# Tuning a nanobody against a bacterial DUF3990 protein

The target is a bacterial DUF3990 domain-containing protein, possibly just one domain of it: MYSNLPNFVLGFHGCDKAVAERILLHEDKMRSSDNDYDWLGPGIYFWENNPQRAIDYAQMLRDYPNRSRKPIIEPASLGAIIDLGHCLNLLEQSSLDVLRRGYEILKIKLNNLNTPMPENKYGFGNESKDLLRRYLDCAVIQAVHEYNKETGQKPYDSVRGVFFEGRDLYPGAGFKEKNHIQICVINPNCIKGYFKPTEPIEGFDIP

The starting binder is a nanobody of 113 residues: QVQLQESGGGLVQPGGSLRLSCAASGTTVFINTMGWYRQAPGKERELVASISLLGITKYAESVEGRFTISRDNVKNTLYLQMNSLKPEDTAMYYCRDERRGSWGQGTQVTVSS

Predicted starting complex, target first:
């Protein structure tokens, strides 16, 4: 039981339809992402409130199968009900301060080891202008987690951030075409349940 | 894909020294927790040493003070300096990326008494 009114968010994951169906039947589990360039660190990734972006990503993985562990035959979006818990929420200044301190700690430690900082890199291949491979950001997030562990601080359950992706929305815009929010779930108990997103019912407005 | 390749093993007399190397690709040894394990004949594989992102090291009690784990950022290589070797250190030694659970193929260390 909850001691407080829950504050849930909806997360969406793009995958093969068969995988989504097995997870809905409790016959499979969501897989953590653990790449050295995962911008919010290791964990289970979701798009917040954005099932279409999840489907688009699954479609991309079907179209470019060398970027996928397993083939995607039918792209689908799997929904999740998420309690963020103790969240490193990068939309909040206090969390950004934590992240900046993590960077300084990592910098000091790597300097003492004559080790250069990792660098963020643009996407896969030379055609992308998006900063998709976030080696630096991944390392900084992991330094925050390690620092909390070594100092007995409460571990984060999740990390949440805004990703700026795509071309300028219009000439001179500060907005990008594909801006979105991602959630990285570290503590799997944040996920309270999975669901299959419904199709809109004809004759009613979408709120 | 993580690929780990150990080298530097061999035959050495008791009291001698060896330095093991683990050349890595597909992982960055300086920002991931890395470990050295060993497996003696008929025994379970055991942790020998590990080093974390922030440089925190841990050692098995049987090797503490004699072995030193380290990293080289230019070569993306993990090392194990083994001093004051004993016959009990005879084993196949493995490098591991602890985050992904990836193993190398191993290098044999034999300390003859």
């Amino acid at each position: 039981m909850y001691s407080n009114l829950p504050n849930f968010v909806l997360g969406f994951h793009g995958c093969d339809k068969a995988v989504a169906e097995r997870i809905l039947l409790h016959e499979d589990k969501m897989r953590s992402s653990d790449n050295d360039y995962d911008w919010l660190g290791p964990g289970i990734y979701f798009w917040e409130n954005n099932p279409q972006r999840a489907i688009d990503y699954a479609q991309m993985l079907r179209d470019y199968p060398n970027r996928s562990r397993k083939p995607i035959i039918e792209p689908a979006s799997l929904g999740a009900i998420i309690d963020l818990g103790h969240c490193l929420n990068l939309l909040e200044q206090s969390s950004l301060d934590v992240l900046r301190r993590g960077y300084e700690i990592l910098k000091i430690k790597l300097n003492n080891l004559n080790t250069p900082m990792p660098e963020n890199k643009y996407g896969f291949g030379n055609e992308s202008k998006d900063l998709l491979r976030r080696y630096l950001d991944c390392a900084v997030i992991q330094a925050v987690h390690e620092y909390n562990k070594e100092t007995g601080q409460k571990p984060y359950d999740s990390v949440r951030g805004v990703f700026f992706e795509g071309r300028d929305l219009y000439p001179g815009a500060g907005f990008k075409e594909k801006n979105h929010i991602q959630i990285c779930v570290i503590n799997p108990n944040c996920i309270k349940g999975y669901f299959k997103p419904t199709e809109p019912i004809e004759g009613f407005d979408i709120p | 894909q993580v690929q780990l390749q150990e080298s530097g093993g061999g035959l050495v007399q008791p009291g001698g020294s060896l330095r093991l190397s683990c050349a890595a690709s597909g992982t960055t040894v300086f920002i991931n927790t890395m470990g050295w394990y060993r497996q003696a004949p008929g025994k379970e594989r055991e942790l020998v040493a590990s080093i974390s992102l922030l440089g925190i090291t841990k050692y098995a009690e049987s090797v503490e003070g004699r072995f030193t784990i380290s990293r080289d950022n230019v070569k993306n290589t993990l090392y194990l300096q083994m001093n004051s070797l004993k016959p009990e250190d005879t084993a196949m030694y493995y490098c591991r990326d602890e985050r992904r659970g990836s193993w190398g193929q191993g290098t044999q260390v034999t300390v003859s008494s």

The site has a helical part and a loop part. The target's helices supply nonpolar residues such as I105, L106, L110, L113, A139 and A143, the aromatics Y135 and Y147, and the polar K109, Q142, E146 and E150. Its loops add the acidic D34 and D36, along with P42, T115 and P118.

Residues are numbered sequentially along each chain, without an antibody numbering scheme. Each mutant is built on the best design so far, called the baseline, and compared with it. All structures and binding effects here, however plausible, are computed rather than measured. The starting nanobody has no reliably modelled position on the target.

## 1. N32->Y + R100->H

N32->Y in CDR1 and R100->H in CDR3 are together predicted to be deleterious. The pair swaps a small amide for an aromatic ring and removes a dependable positive charge. Neither this mutant nor the starting design docks convincingly, so no contacts can explain the difference. The start remains the baseline.

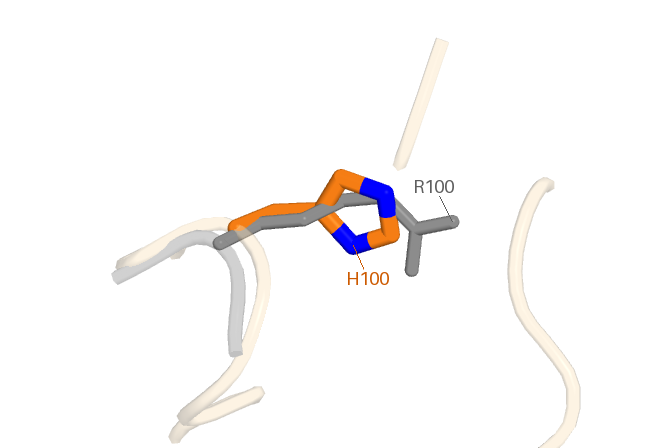
R100->H, with the old binder laid onto the new pose, shows the old side chain in gray and the new in orange; target residues are blue in the close-ups, but none is near enough to draw here. The close-ups each come from a single predicted structure, whose polar contacts are dashed; the description keeps to bonds found in a majority of the models.

## 2. I31->M + G55->T

With I31->M in CDR1 and G55->T in CDR2, the modelled interaction gets stronger, and a well-defined complex appears. Binder M31 lies against target D36, Y135 and A139, while binder T55 meets target L113.

Methionine's flexible, unbranched chain may reach a surface that isoleucine cannot, and threonine offers a side chain where glycine has none. Their separate shares are unknown. Both are carried into the new baseline.

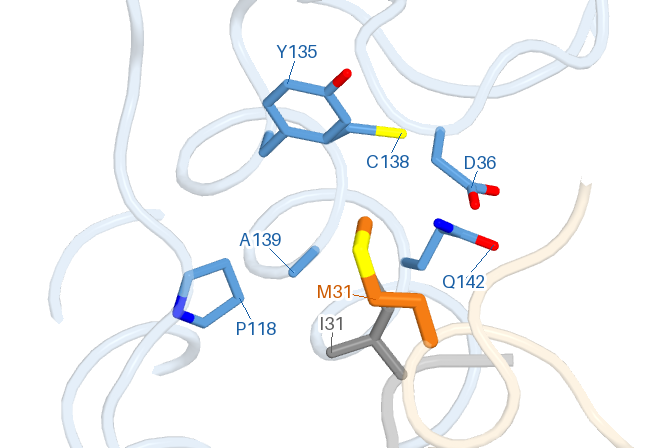
I31->M is shown among target D36, P118, Y135, C138, A139 and Q142.

## 3. S52->L + T55->N

The CDR2 pair S52->L + T55->N is predicted to be strongly deleterious, and the binder's placement becomes uncertain. In the baseline, S52 hydrogen-bonds to target E146 and T55 rests on target L113. Leucine has no hydroxyl for that bond, and asparagine is a more polar neighbour for L113. Either change could be responsible, and neither is kept.

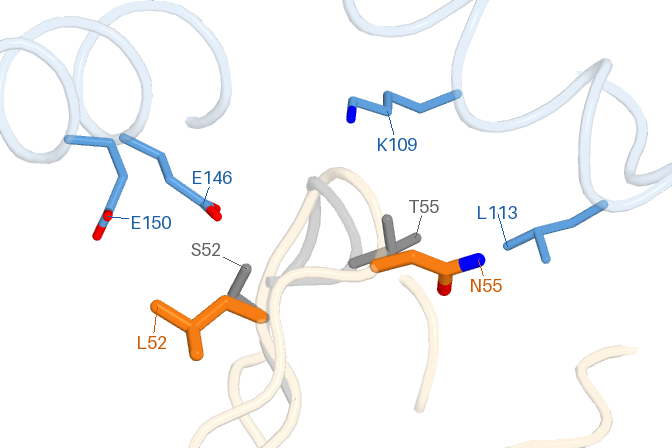
S52->L + T55->N, laid onto the baseline pose, is shown with target K109, L113, E146 and E150.

## 4. F30->R

The modelled interaction gets weaker with F30->R in CDR1. The baseline's phenylalanine sits against target P118, a natural pairing of two nonpolar rings, whereas the arginine mutant has no dependable pose. A charged side chain probably suits this largely nonpolar patch poorly. F30 stays.

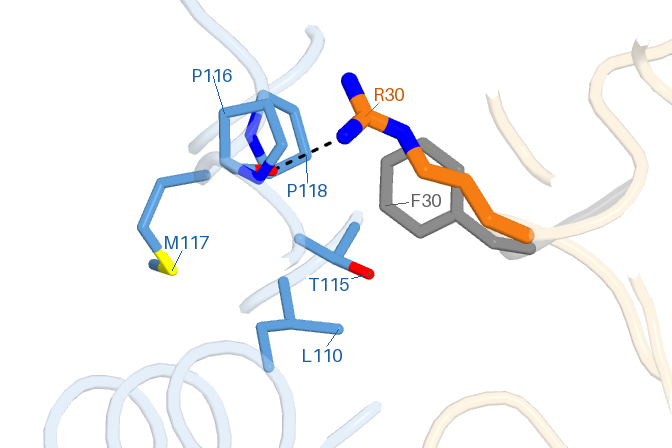
F30->R is shown beside target L110, T115, P116, M117 and P118.

## 5. L53->I

L53->I in CDR2 makes the modelled interaction much weaker. Binder L53 nestles among target L106, A139, Q142 and A143, and its backbone hydrogen-bonds to target E146. With isoleucine, no clear binding arrangement remains.

The two residues are isomers, but isoleucine branches next to the backbone and leucine one carbon farther out. This spot therefore seems to demand a particular shape as well as hydrophobicity. The baseline keeps L53.

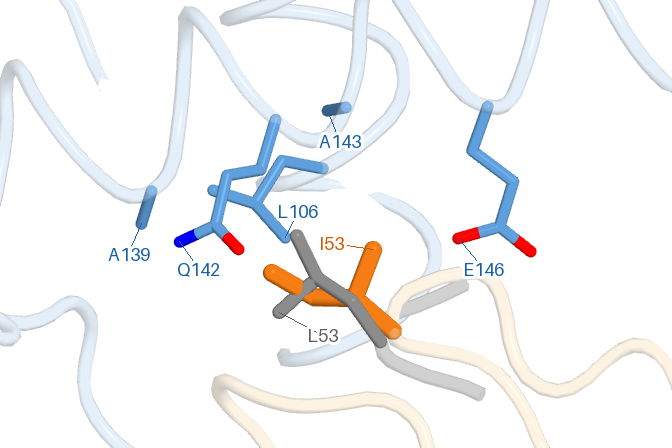
L53->I is shown with target L106, A139, Q142, A143 and E146.

## 6. R100->Y

R100->Y in CDR3 is predicted to be highly deleterious. Binder R100 forms salt bridges with target D34 and D36, and also lies against D34 and hydrogen-bonds to its backbone. Tyrosine can donate a hydrogen bond but has no positive charge to offer this acidic loop, which likely explains why the mutant lacks a settled pose. The arginine is retained.

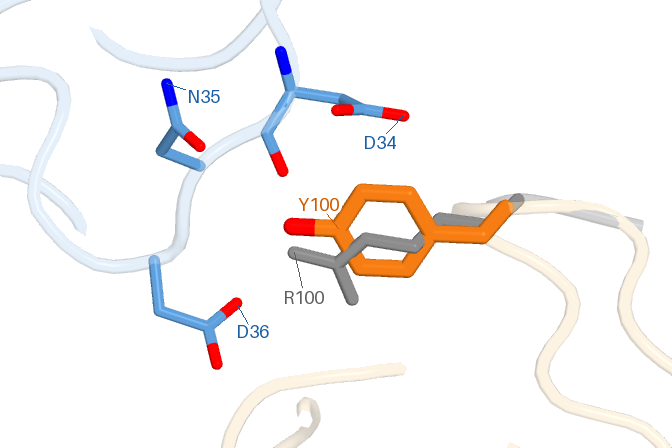
R100->Y, laid onto the baseline pose, is shown near target D34, N35 and D36.

## 7. T27->I

T27->I in CDR1 is predicted to be beneficial. Both the old threonine and the new isoleucine only graze target D36, so the contacts do not explain the gain. An effect on the loop's own shape is possible, but that is a guess. I27 joins the baseline.

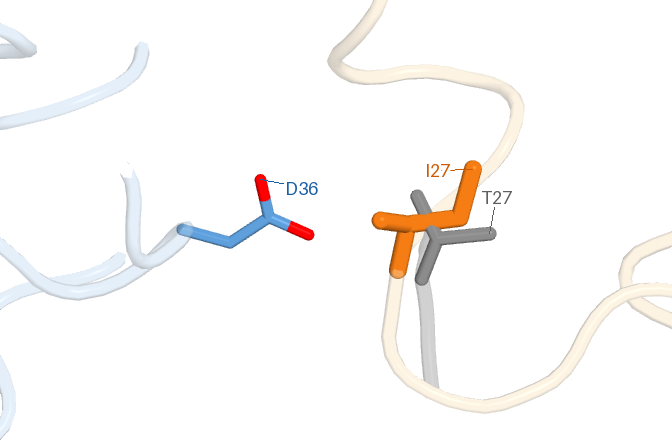
T27->I is shown next to target D36.

## 8. F30->G

After F30->G, the modelled interaction gets weaker. In the current baseline, the binder's phenylalanine leans on target L110, while glycine makes no lasting contact with the target. Removing the side chain gives up nonpolar packing and may also loosen CDR1. The substitution is dropped.

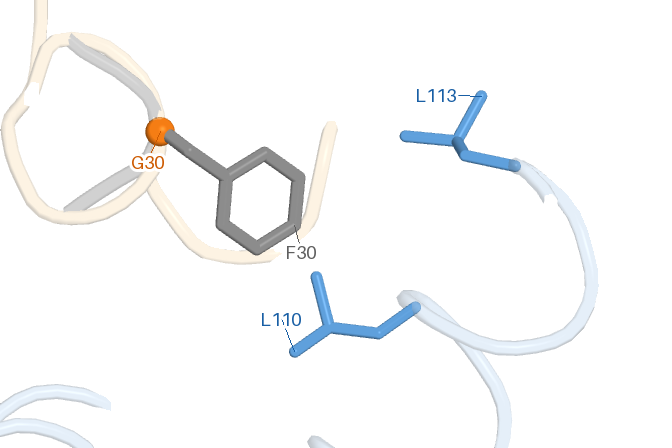
F30->G is shown with target L110 and L113.

## 9. M31->Q + N32->K

Combining M31->Q and N32->K in CDR1 makes the modelled interaction far weaker. Binder M31 had been tucked against target D36, Y135, C138 and A139, with binder N32 hydrogen-bonded to D36. The mutant cannot be placed with confidence.

Glutamine is about as long as methionine but brings a polar tip to a mostly nonpolar surface. Lysine's charge looks suitable for an aspartate, yet it may be too long to replace asparagine's bond. The two effects cannot be separated, and the baseline stands.

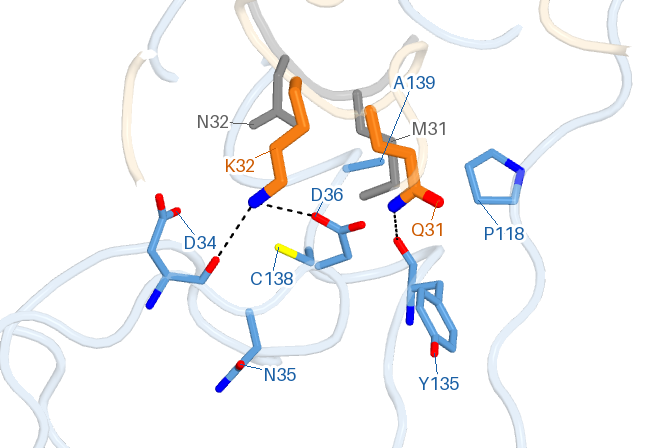
M31->Q + N32->K is shown with target D34, N35, D36, P118, Y135, C138 and A139.

## 10. T28->I

The modelled interaction gets stronger with T28->I in CDR1. Threonine hydrogen-bonds to target D36 through both its backbone and its side chain. Isoleucine keeps the backbone bond and trades the other for packing against target D36 and Y135. Over in CDR2, binder I56 gains a contact with target E146.

Covering the tyrosine with nonpolar surface appears to be worth more here than the hydroxyl's bond. This mutant becomes the baseline.

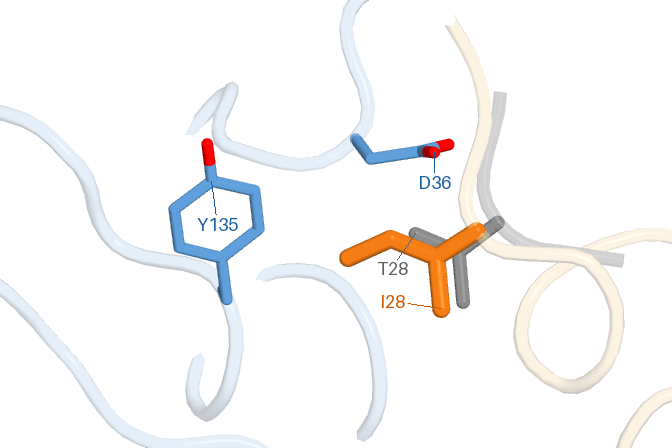
T28->I is shown beside target D36 and Y135.

## 11. R99->F

R99->F in CDR3 is predicted to be strongly deleterious. Binder R99 lies against target P42 and hydrogen-bonds to target Q142. Phenylalanine could in principle pack against a proline, but its side chain cannot make that hydrogen bond, and the complex becomes poorly defined. Arginine's reach and polar tip probably both matter, and R99 stays.

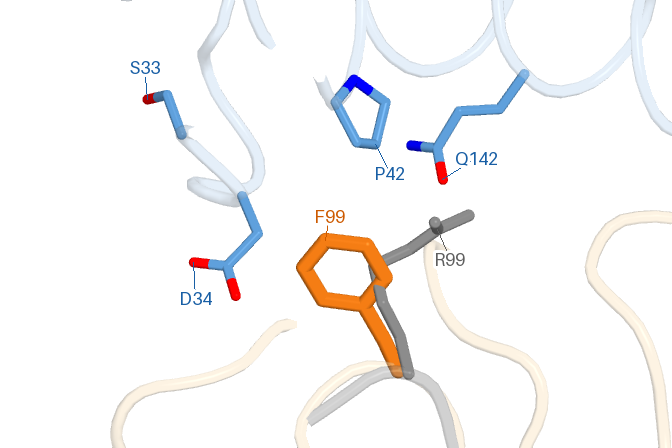
R99->F, laid onto the baseline pose, is shown with target S33, D34, P42 and Q142.

## 12. F30->I

F30->I is predicted to be beneficial. The phenylalanine touches target L110, T115 and P118, while isoleucine keeps only T115. Elsewhere, binder T55 gains a contact with target K109, binder I56 loses its contact with target E146, and binder N73 loses its contact with target T115.

These shifts do not clearly account for the gain. Taken with the arginine and glycine results, they suggest that position 30 favors a nonpolar side chain, and that a compact one may let the loops settle better. I30 is carried forward.

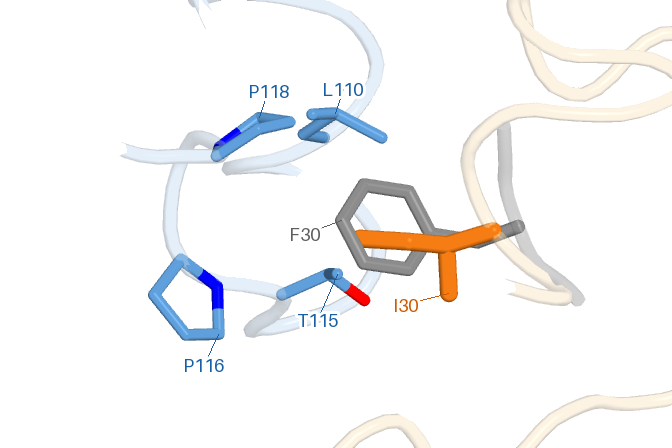
F30->I is shown with target L110, T115, P116 and P118.

## 13. I28->V

Trimming a carbon with I28->V makes the modelled interaction weaker. Valine keeps the backbone hydrogen bond to target D36 and still touches target D36 and Y135. Binder R99 even adds a salt bridge with D36 and a hydrogen bond to the backbone of target D34.

The contacts alone therefore do not explain the loss, though the shorter side chain may cover Y135 less fully. The baseline keeps I28.

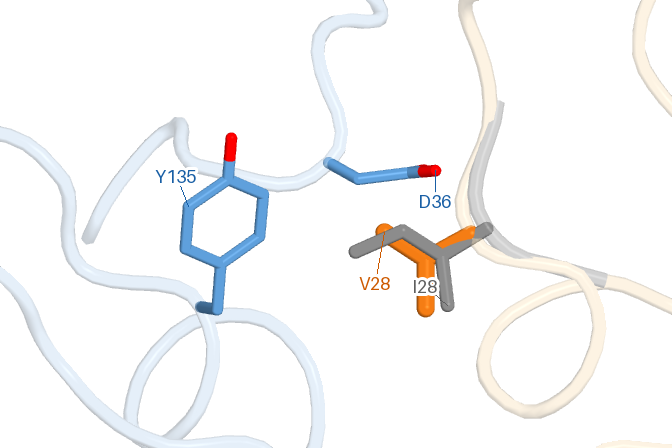
I28->V is shown against target D36 and Y135.

## 14. L54->E

With L54->E in CDR2, the modelled interaction gets much weaker. Binder L54 fits among target I105, L106, A143, E146 and Y147, and its backbone hydrogen-bonds to E146. Glutamate would put a negative charge into this mainly hydrophobic pocket, next to another glutamate. That mismatch is the likely reason no reliable pose survives, and the substitution is discarded.

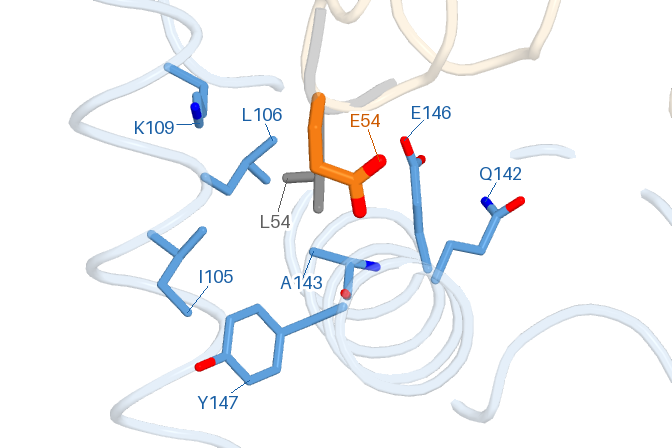
L54->E, laid onto the baseline pose, is shown with target I105, L106, K109, A143, E146 and Y147.

## 15. L54->I

L54->I is predicted to be deleterious. Isoleucine preserves the backbone hydrogen bond to target E146 and the packing against target A143 and E146, but loses leucine's contacts with target I105, L106 and Y147. Its earlier branch point seems to leave part of the pocket unfilled, so leucine remains in the baseline.

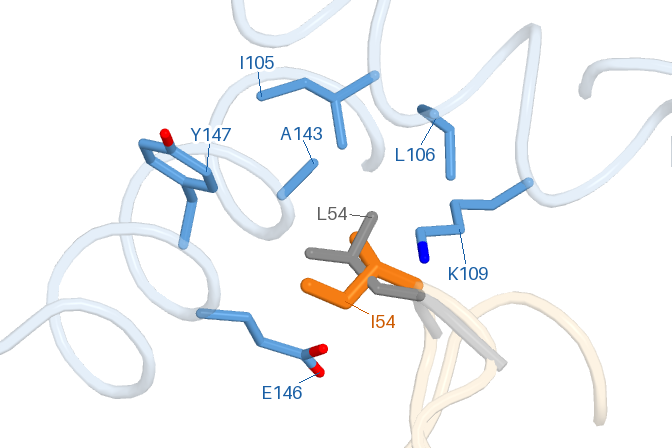
L54->I is shown among target I105, L106, K109, A143, E146 and Y147.

## 16. L54->F + R100->Y

Pairing L54->F in CDR2 with R100->Y in CDR3 leaves the modelled interaction far weaker, with no trustworthy pose. Phenylalanine may be too bulky for leucine's pocket between the target's helices, and tyrosine gives up the salt bridges with target D34 and D36.

R100->Y alone was already predicted to be highly deleterious in mutant 6, so this result says little about F54 itself. Neither substitution is kept.

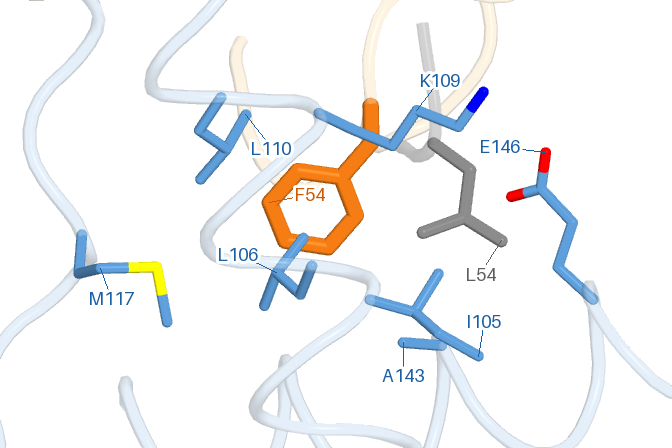
L54->F, laid onto the baseline pose, is shown with target I105, L106, K109, L110, A143 and E146.

## 17. R100->H

On its own, R100->H is predicted to be strongly deleterious. The baseline's arginine engages target D34 and D36, while the histidine mutant has no well-supported placement. Histidine is shorter and mostly uncharged at neutral pH, so, like tyrosine, it probably cannot stand in for those salt bridges. R100 stays.

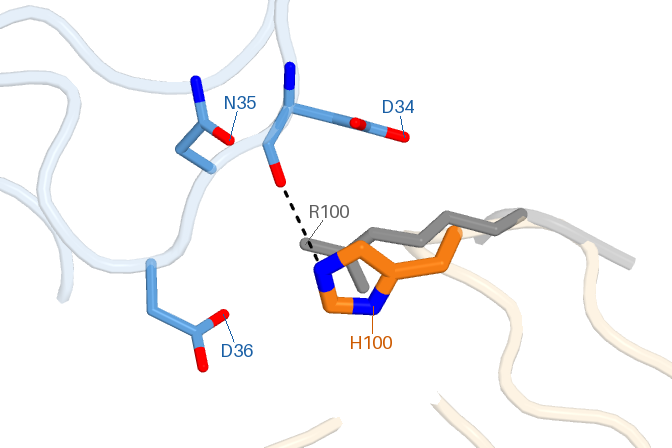
R100->H is shown near target D34, N35 and D36.

## 18. I28->N

The modelled interaction gets weaker with I28->N. Asparagine retains the backbone hydrogen bond to target D36 and adds one from its side chain, but loses isoleucine's packing on target D36 and Y135. This resembles the original threonine and supports the inference that nonpolar bulk serves better here than an extra polar bond. The baseline is unchanged.

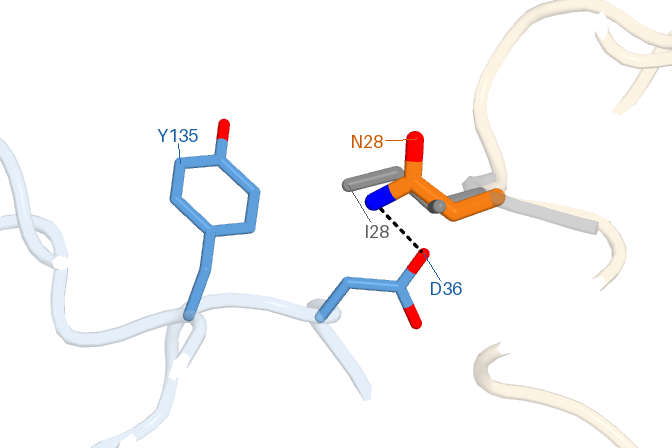
I28->N is shown beside target D36 and Y135.

## What this target wants from a binder

The best design is mutant 12, which carries T27->I + T28->I + F30->I + I31->M + G55->T. Its modelled interaction is much stronger than that of the start, and its interface is confidently predicted.

Its sequence is: QVQLQESGGGLVQPGGSLRLSCAASGIIVIMNTMGWYRQAPGKERELVASISLLTITKYAESVEGRFTISRDNVKNTLYLQMNSLKPEDTAMYYCRDERRGSWGQGTQVTVSS

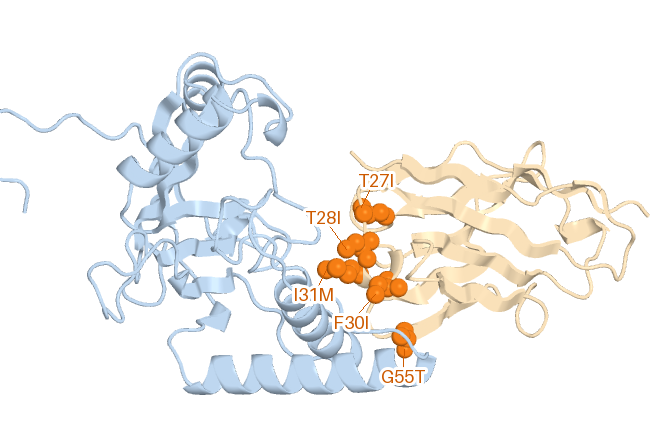
The whole final complex shows the target in pale blue and the binder in pale orange, with side chains that differ from the start as orange spheres.

In CDR1, the predictions favor nonpolar side chains: I28 against target Y135, I30 against target T115, and M31 among target P118, Y135, C138 and A139. They also favor I27, for reasons the contacts leave unclear. Binder N32 and the backbone of I28 supply hydrogen bonds to target D36.

In CDR2, they favor leucine at both 53 and 54, filling the helical surface around target L106 and A143. Binder S52 and the backbone of L54 hydrogen-bond to target E146, while binder T55 rests on target K109 and L113, and binder I56 on target E150. Positions 31, 32, 52 and 55 were only changed in pairs, so their individual preferences are less certain.

In CDR3, the predictions favor two arginines: R99 for target P42 and Q142, and R100 for the acidic target residues D34 and D36.

The changes they disfavor are aromatic replacements for those arginines, glutamate at 54, arginine or glycine at 30, and smaller or polar residues at 28. Even conservative swaps deserve caution, since isoleucine in place of either CDR2 leucine is predicted to weaken binding.